# Side-chain swaps in a minibinder against a bacterial DUF4258 domain-containing protein

Target, a bacterial DUF4258 domain-containing protein: MENVKYELSQHALIRLQERKVESAWLEQVITQPEKTEPDPDDPALEHRLAAIAERGYRVLRVVCDPRATPLKIITVHFDRSVKGKL

Starting minibinder: MSERERRREIRRLERRFIRLQRELMRAARAGDWERADEIAREMDRIDDRIDELGGYPSDEEYIALQREIYGQ

A model of the two together, with the target as the first chain:
């Protein structure tokens, strides 16, 4: 019913497939981030982070361009450095 | 491998992971997607290697390792 609108870069699509990141987890992070921070080198880009219960509360980091319509997903990975710090 | 050696290797791998994360973003911002994919796959291999070296049998052990390596 409620559609989350976003567009994946080809790189991000490959990331999701290779590391078996479910679209529901990506959608959780982009709509309900526990932390949002600007990219340190290009502050127009955002990093959105949330812990994924199905992966032992490992944090999924989604890098996106919020200026794009729909939201453009640049890359996605699990970030071990932030577990327990959100 | 001894436990001390295992912990040292995990710390080495996590430092490399963080460096690669920065390089991945640099490649992505430059539109160098072939390079970004290469870096991401190396990060995947590091992640798998850390799992192999001991996994993370408890959140306490994982958090303690992160504190030691990242000064938290």
């Amino acid at each position: 019913m409620e559609n989350v609108k976003y567009e994946l870069s080809q790189h991000a699509l490959i990331r999701l497939q290779e590391r078996k990141v479910e679209s529901a987890w990506l959608e959780q992070v982009i709509t309900q981030p526990e932390k949002t921070e600007p990219d340190p080198d290009d502050p127009a880009l955002e990093h959105r982070l949330a812990a994924i219960a199905e992966r032992g509360y490992r944090v999924l980091r989604v890098v996106c361009d919020p200026r794009a319509t729909p939201l453009k997903i640049i890359t996605v990975h699990f970030d071990r450095s932030v577990k327990g710090k959100l | 491998m001894s436990e001390r050696e295992r912990r040292r290797e995990i710390r080495r791998l996590e430092r490399r992971f963080i460096r690669l994360q920065r390089e991945l973003m640099r490649a992505a911002r430059a539109g160098d997607w072939e390079r970004a994919d290469e870096i991401a796959r190396e990060m995947d291999r590091i992640d798998d290697r850390i799992d192999e070296l001991g996994g993370y049998p408890s959140d306490e052990e994982y958090i303690a390792l992160q504190r030691e390596i990242y000064g938290q």

All structures and changes in binding described here were computed, and none was checked by experiment.

## Ala40Leu/Arg41Leu

Ala40Leu/Arg41Leu, in the binder's second helix, was predicted to be harmful. Leu40 still rested on target Arg15 and also reached His11, but Leu41 could not replace the arginine's salt bridge to target Glu18. Binder Asp47 and Asp48 also lost their bridges to target Arg19, so the extra packing probably did not repay the lost charge pairs. The starting sequence remained the working design.

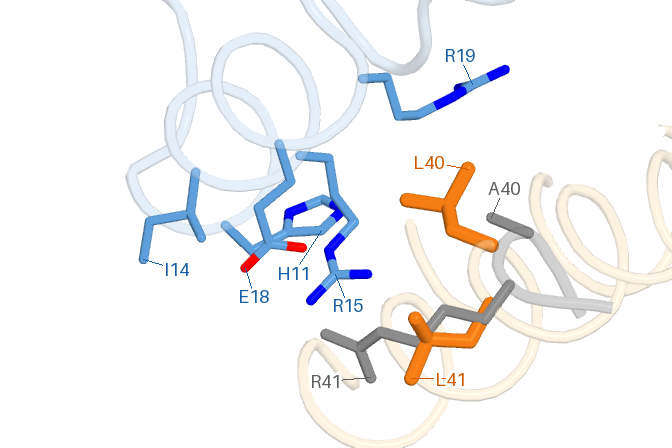
Ala40Leu/Arg41Leu beside target His11, Arg15, Glu18 and Arg19, with old side chains gray, new ones orange and target residues blue. These views use one predicted model apiece and draw its polar contacts as dashes; some don't hold up in repeat predictions, and the text doesn't count them.

## Leu24Arg/Asp44Leu

Leu24Arg/Asp44Leu was predicted to diminish binding severely, and the complex could not be modelled with confidence. Leu24, in the first helix, had lain against target Thr75, while Asp44, in the second, had paired with target Arg15 and Arg19. Either adding charge at a packing site or removing it opposite the arginines could have been responsible.

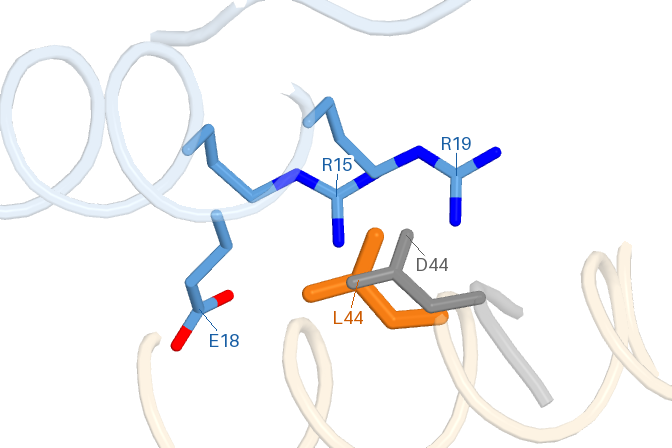
Asp44Leu with target Arg15, Glu18 and Arg19.

## Leu24Phe/Arg41Met

With Leu24Phe/Arg41Met the modelled interface deteriorated sharply, leaving no reliable placement for the binder. Phenylalanine kept position 24 hydrophobic but may have been too bulky beside target Thr75, and methionine offered no charge to target Glu18.

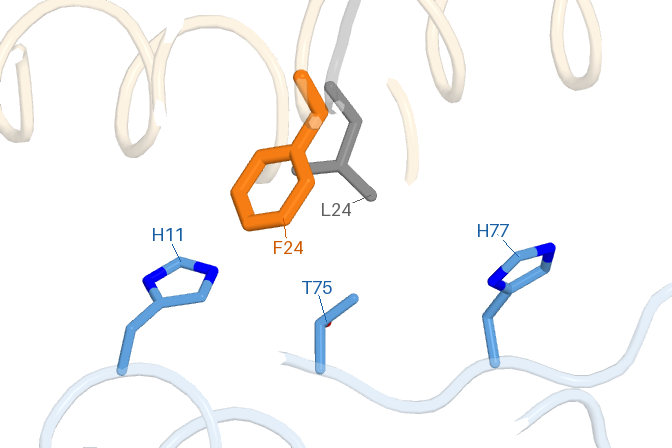
Leu24Phe near target His11, Thr75 and His77.

## Phe17His/Leu24Lys

The predicted effect of Phe17His/Leu24Lys was strongly negative, again without a trustworthy complex. Both swaps made the first helix more polar where it had packed on target His77 and Thr75. The results with arginine, phenylalanine and lysine suggested that position 24 needed a modest aliphatic side chain, although each had come with a second swap.

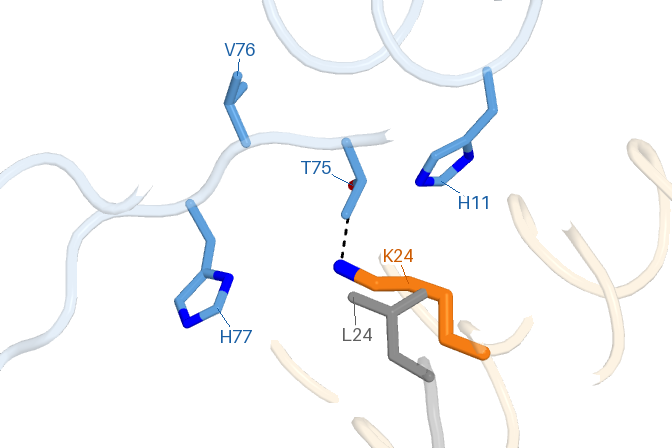
Leu24Lys near target His11, Thr75, Val76 and His77.

## Asp44Lys/Asp59Asn

Asp44Lys/Asp59Asn underperformed badly in silico and gave no dependable binding mode. Lysine put a positive charge where aspartate had bridged target Arg15 and Arg19, making repulsion a plausible cause. Asp59, in the third helix, had only grazed target Gly56 and Lys83, but its swap could not be ruled out.

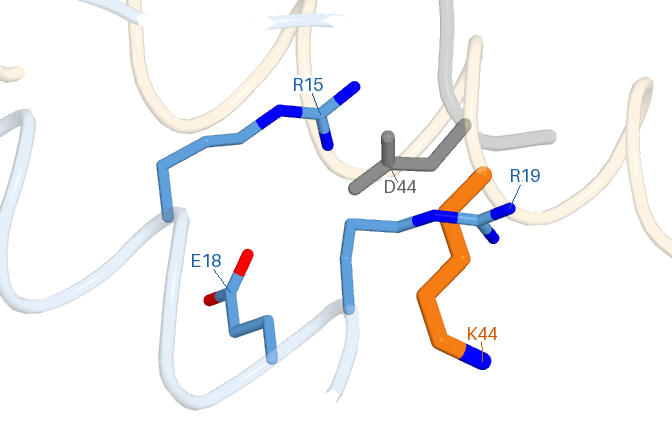
Asp44Lys with target Arg15, Glu18 and Arg19.

## Met25Trp/Tyr62Gln

Met25Trp/Tyr62Gln was predicted to boost binding greatly and became the working design. Met25, in the first helix, had touched target Val63. The tryptophan instead spread across target Pro40, His47 and Arg61 and hydrogen-bonded to His77, a role suited to a broad ring carrying an NH group. In the third helix, Gln62 packed on target Lys83, where tyrosine had only brushed Ser81.

Nearby, binder Phe17 moved from target His77 to Arg80, and Leu24 settled against His77. Tryptophan looked the likelier source of the gain, though the swaps were not tested separately.

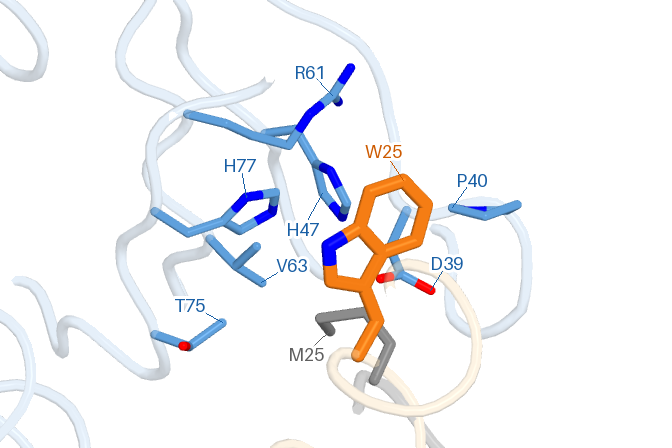
Met25Trp among target Pro40, His47, Arg61, Val63 and His77.

## Ile18Val/Ala28Leu

Ile18Val/Ala28Leu, both in the first helix, had a negative predicted effect. The shorter Val18 nearly lost touch with target Ser81. Leu28 added target His11 and Ile74 to the alanine's contact with Thr75, but binder Leu24, Arg29 and Trp33 each gave up packing. The larger side chain may have propped its neighbours off the surface.

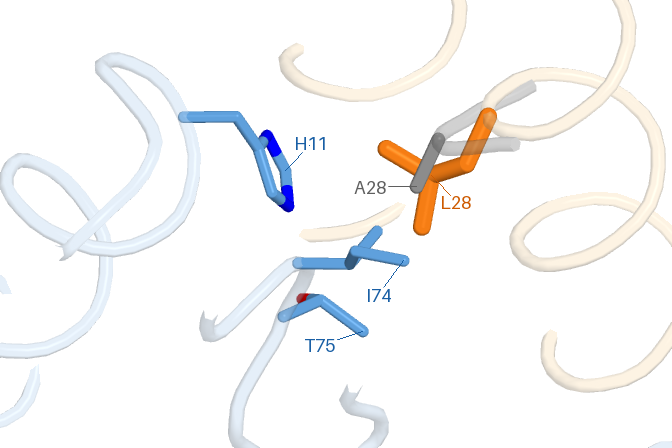
Ala28Leu with target His11, Ile74 and Thr75.

## Trp25Ser/Asp47Trp

Trp25Ser/Asp47Trp was predicted to be very harmful. Serine was too small to cover the tryptophan's site and lost the hydrogen bond to target His77. In the second helix, Trp47 packed on target Arg58, Phe78, Asp79 and Arg80, but surrendered the aspartate's bridges to Arg19 and Arg80. A large ring there evidently did not make up for these combined losses.

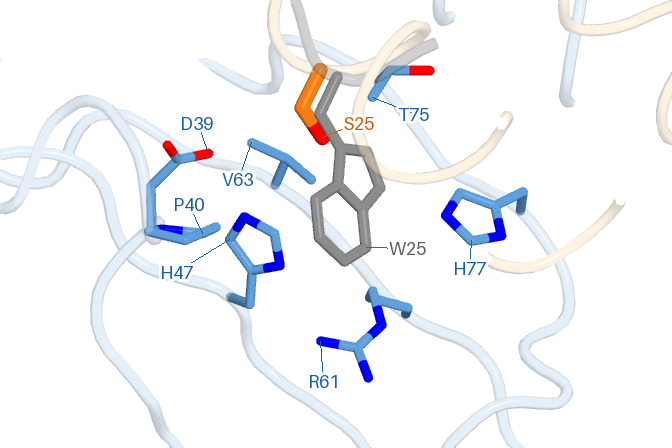
Trp25Ser among target Pro40, His47, Arg61 and His77.

## Gln21Asn/Arg41His

The modelled interface deteriorated markedly with Gln21Asn/Arg41His. Gln21, in the first helix, had packed on target His77 and hydrogen-bonded to Asp79; asparagine formed hydrogen bonds to both and to Ser81. His41 reduced the salt bridge with target Glu18 to a hydrogen bond, and binder Met43 left target His77. Packing and charge may have mattered more than added hydrogen bonds, though the contacts did not fully explain so large a drop.

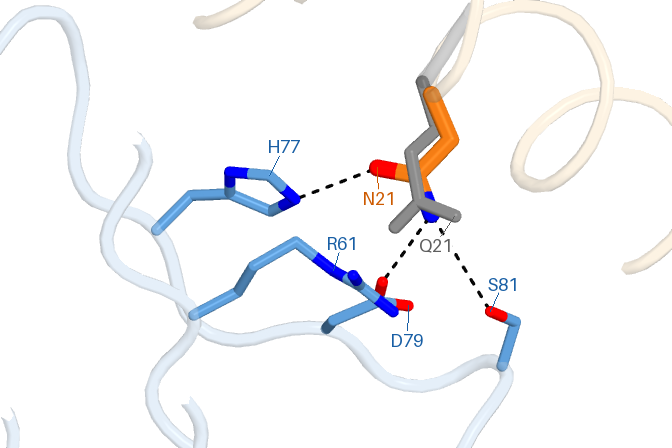
Gln21Asn with target Arg61, His77, Asp79 and Ser81.

## Asp37Gln/Ala40Gly

Asp37Gln/Ala40Gly, in the second helix, was predicted to be harmless but no improvement, and was not kept. Gln37 retained the hydrogen bond to target His11 and traded a salt bridge with Arg15 for packing on His11 and Ile14. Gly40 replaced packing on target Arg15 with a backbone hydrogen bond. Gains and losses apparently cancelled.

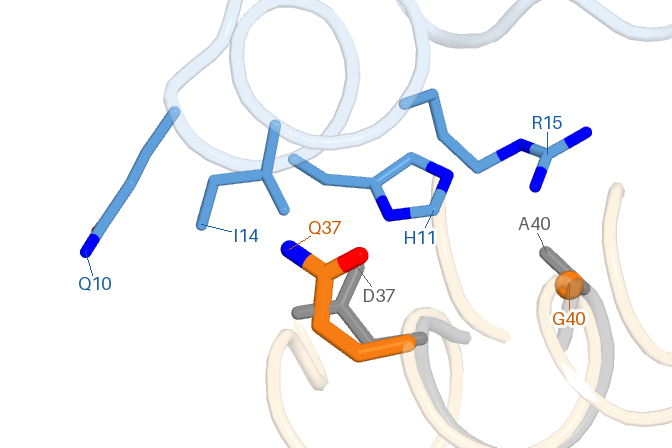
Asp37Gln/Ala40Gly with target Gln10, His11, Ile14 and Arg15.

## Arg22Ile/Tyr56His

The predicted effect of Arg22Ile/Tyr56His was neutral, and the working design stood. Ile22, in the first helix, lost the arginine's packing on target Pro40 and its bridge to Asp41. In the loop after the second helix, His56 let go of target Lys83 but stayed on Arg80 and added a hydrogen bond to it. Either the Arg22 contacts were dispensable or the histidine compensated.

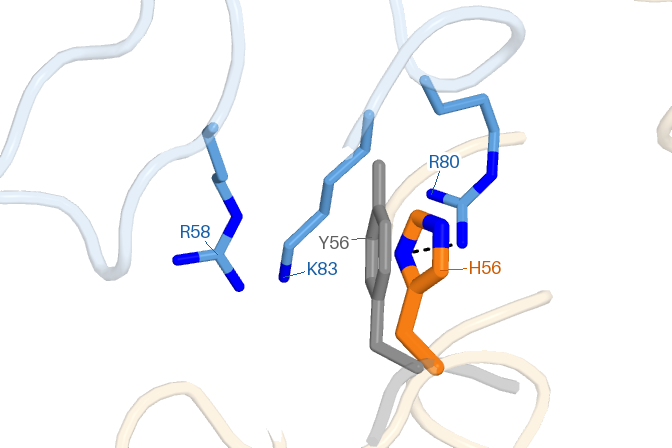
Tyr56His with target Arg58, Arg80 and Lys83.

## Phe17Tyr/Ile63Leu

Phe17Tyr/Ile63Leu underperformed in silico. Tyr17 stayed on target Arg80 and hydrogen-bonded to the backbone of Phe78, but no longer packed on Asp79. Binder Ile18 and Gln21 lost their packing on target Ser81 and His77, so accommodating the hydroxyl may have shifted the first helix. Neither side chain at position 63, in the third helix, touched the target consistently.

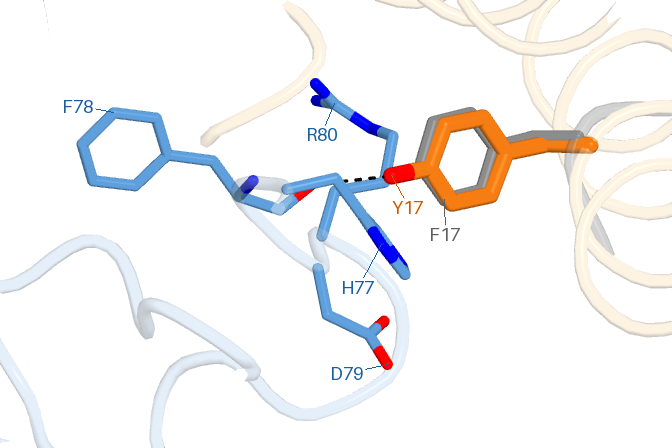
Phe17Tyr with target His77, Phe78, Asp79 and Arg80.

## Glu14Leu/Tyr56Asn

Glu14Leu/Tyr56Asn left predicted binding essentially unchanged and was set aside. Leu14, in the first helix, packed on target Arg80 and Ser81, where glutamate had made only a glancing contact with Arg80. Asn56 exchanged the tyrosine's packing for hydrogen bonds to target Arg80, including its backbone. Additional contacts around this loop thus brought no net benefit.

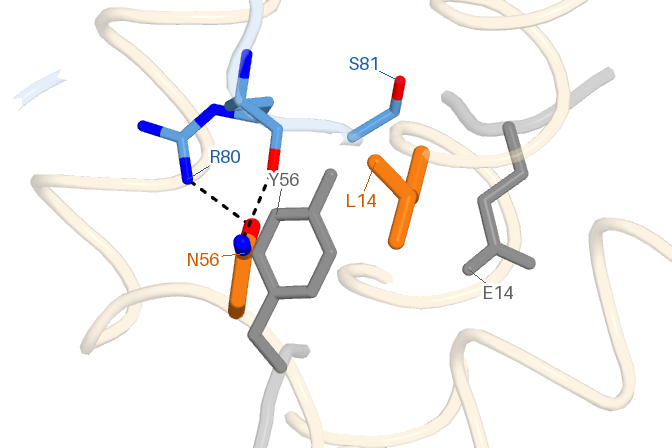
Glu14Leu/Tyr56Asn with target Arg80 and Ser81, the old binder superposed on the new pose.

## Ala28Lys/Asp59Ala

Ala28Lys/Asp59Ala was predicted to diminish binding drastically, and no convincing complex emerged. Ala28 had sat against target Thr75, and together with the leucine result this suggested little room for a long side chain. However, binder Asp59, though only skirting target Gly56 and Arg58, had now been replaced in two mutants that lost their placement, so it might also have mattered.

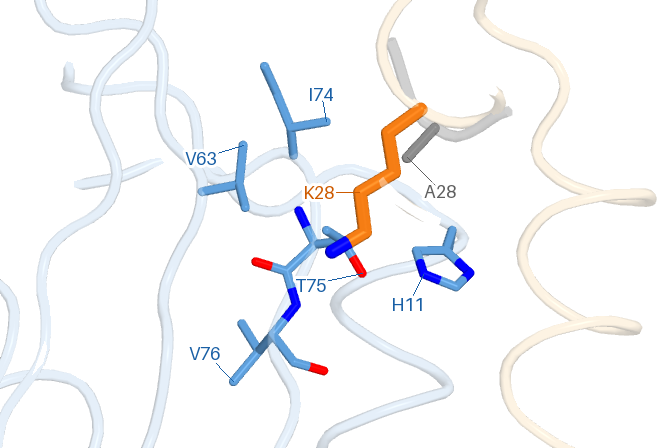
Ala28Lys near target His11, Val63, Ile74 and Thr75, the mutant superposed on the earlier design's pose.

## Glu14Arg/Phe17Ala

For Glu14Arg/Phe17Ala, the predicted effect was negative. Neither new side chain held on to the target, and the phenyl ring's packing on target Asp79 and Arg80 disappeared. Binder Ile50 also came off target Arg80, and Tyr56 off Lys83. The ring probably helped seat this loop, although a new positive charge near target Arg80 could also have hurt.

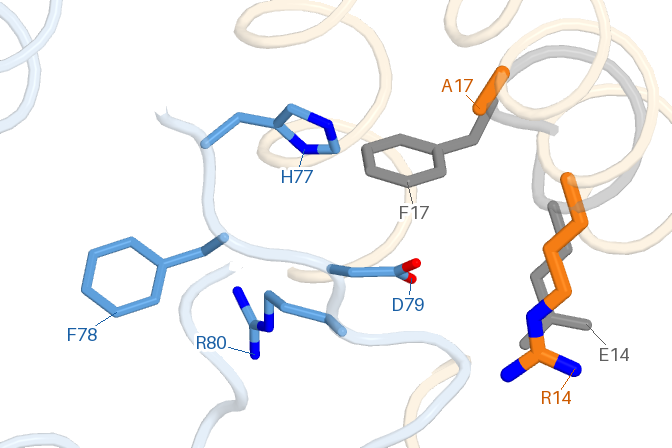
Glu14Arg/Phe17Ala with target His77, Phe78, Asp79 and Arg80.

## Arg22Glu/Arg29Phe

Arg22Glu/Arg29Phe was predicted to be harmful. Both first-helix arginines had faced an acidic target loop, Arg22 bridging to Asp41 and Arg29 to Asp39 and Asp41. Glu22 made no lasting contact, and Phe29 merely packed on target Asp42 and Leu45. Losing charge complementarity was the natural explanation.

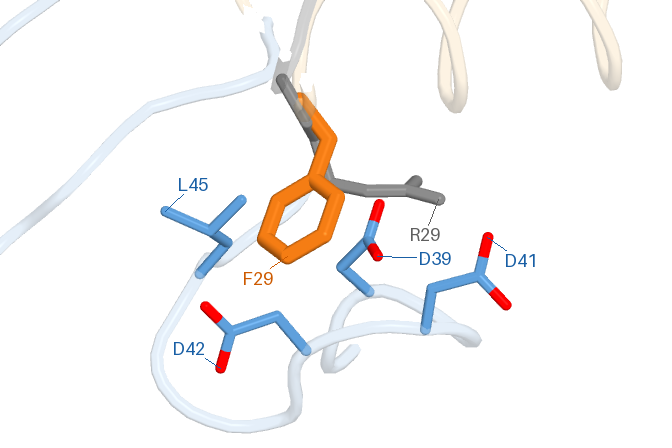
Arg29Phe with target Asp39, Asp41, Asp42 and Leu45.

## Arg29Lys/Arg41Tyr

With Arg29Lys/Arg41Tyr the modelled interface deteriorated. Lys29 kept the bridge to target Asp39 but lost Asp41, perhaps because its amine could not span carboxylates as a guanidinium group can. Tyr41 packed on target Glu18 without pairing with its charge. Every mutant lacking binder Arg41 had underperformed, despite that arginine's closeness to target Arg15, though none changed it alone.

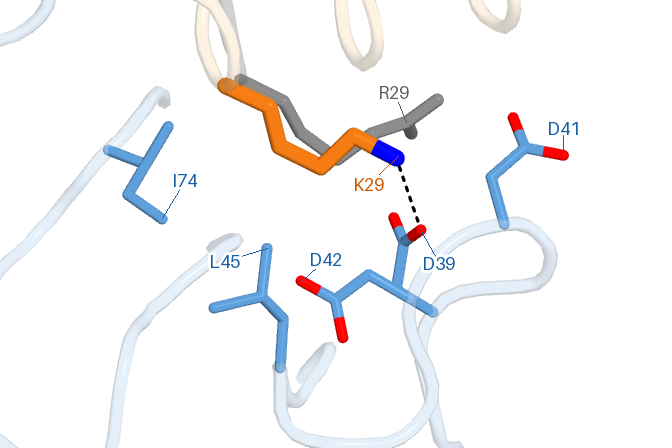
Arg29Lys with target Asp39, Asp41, Asp42 and Leu45.

## Asp51Glu/Tyr56Ala

Asp51Glu/Tyr56Ala performed about as well in silico as the working design and was not adopted. Glu51, in the second helix, preserved the salt bridge to target Arg58, while Ala56 gave up Lys83 and scarcely reached Arg80. With histidine and asparagine also tolerated, binder Tyr56 appeared to contribute little.

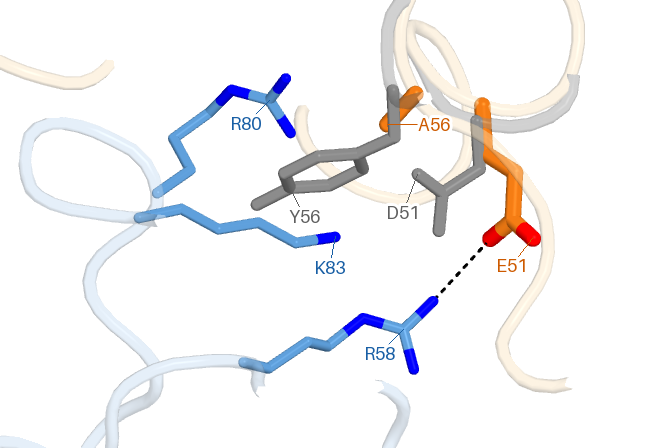
Asp51Glu/Tyr56Ala with target Arg58, Arg80 and Lys83.

## Gln21Arg/Asp37Asn

Gln21Arg/Asp37Asn was predicted to be helpful and became the working design. Arg21 left target His77, turned the hydrogen bond with Asp79 into a salt bridge and hydrogen-bonded to Ser81, at the price of lying near Arg61. Asn37 kept the hydrogen bond to target His11 and packed on Ile14, but lost the bridge to Arg15. Since glutamine had made a similar trade in a neutral mutant, Arg21 was the likelier contributor, though this remained an inference.

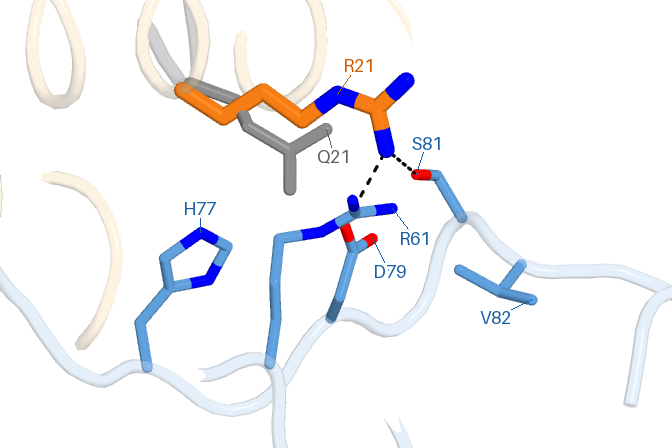
Gln21Arg with target Arg61, His77, Asp79 and Ser81.

## What this target wants from a binder

The best design carried Gln21Arg/Met25Trp/Asp37Asn/Tyr62Gln. It far outperformed the starting sequence in silico, and its interface was modelled with confidence.

Final minibinder: MSERERRREIRRLERRFIRLRRELWRAARAGDWERANEIAREMDRIDDRIDELGGYPSDEEQIALQREIYGQ

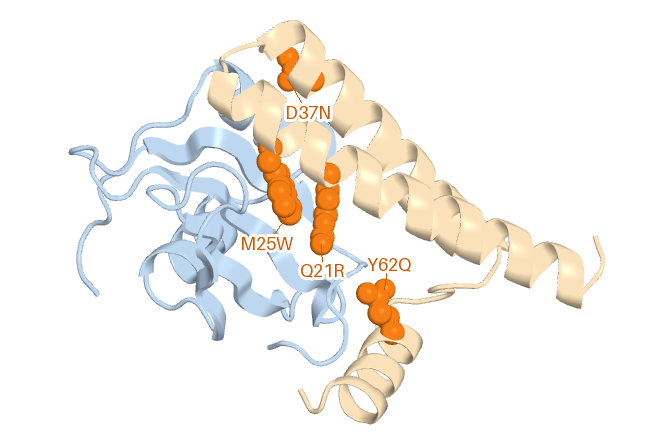
The final complex, with the target pale blue, the binder pale orange and side chains that differ from the start as orange spheres.

The predictions favored a closely fitted first helix. Binder position 25 suited tryptophan, covering target Pro40, His47 and Arg61 and hydrogen-bonding to His77. Around it, they favored Phe17 against target Asp79 and Arg80, Leu24 against His77, and a small Ala28 against Ile74 and Thr75.

Matched charges surrounded this packing. Arginine was favored at binder position 21 for target Asp79, at 41 for Glu18, and at 29 beside the acidic loop, although the Arg29 salt bridges were absent from the final model. Acidic side chains at binder positions 44, 47, 48 and 51 met target Arg15, Arg19, Arg58 and Arg80, and Asp59 ended up bridging to Arg58. Binder position 37 accepted an acid or an amide that hydrogen-bonded to target His11, and position 56 was permissive.

Because the swaps came in pairs, each preference was provisional. Taken together, the predictions argued against extra bulk or charge at binder positions 24 and 28, shrinking the rings at 17 and 25, removing the charge at 41, 44 or 59, and trading salt bridges for hydrophobic contact alone.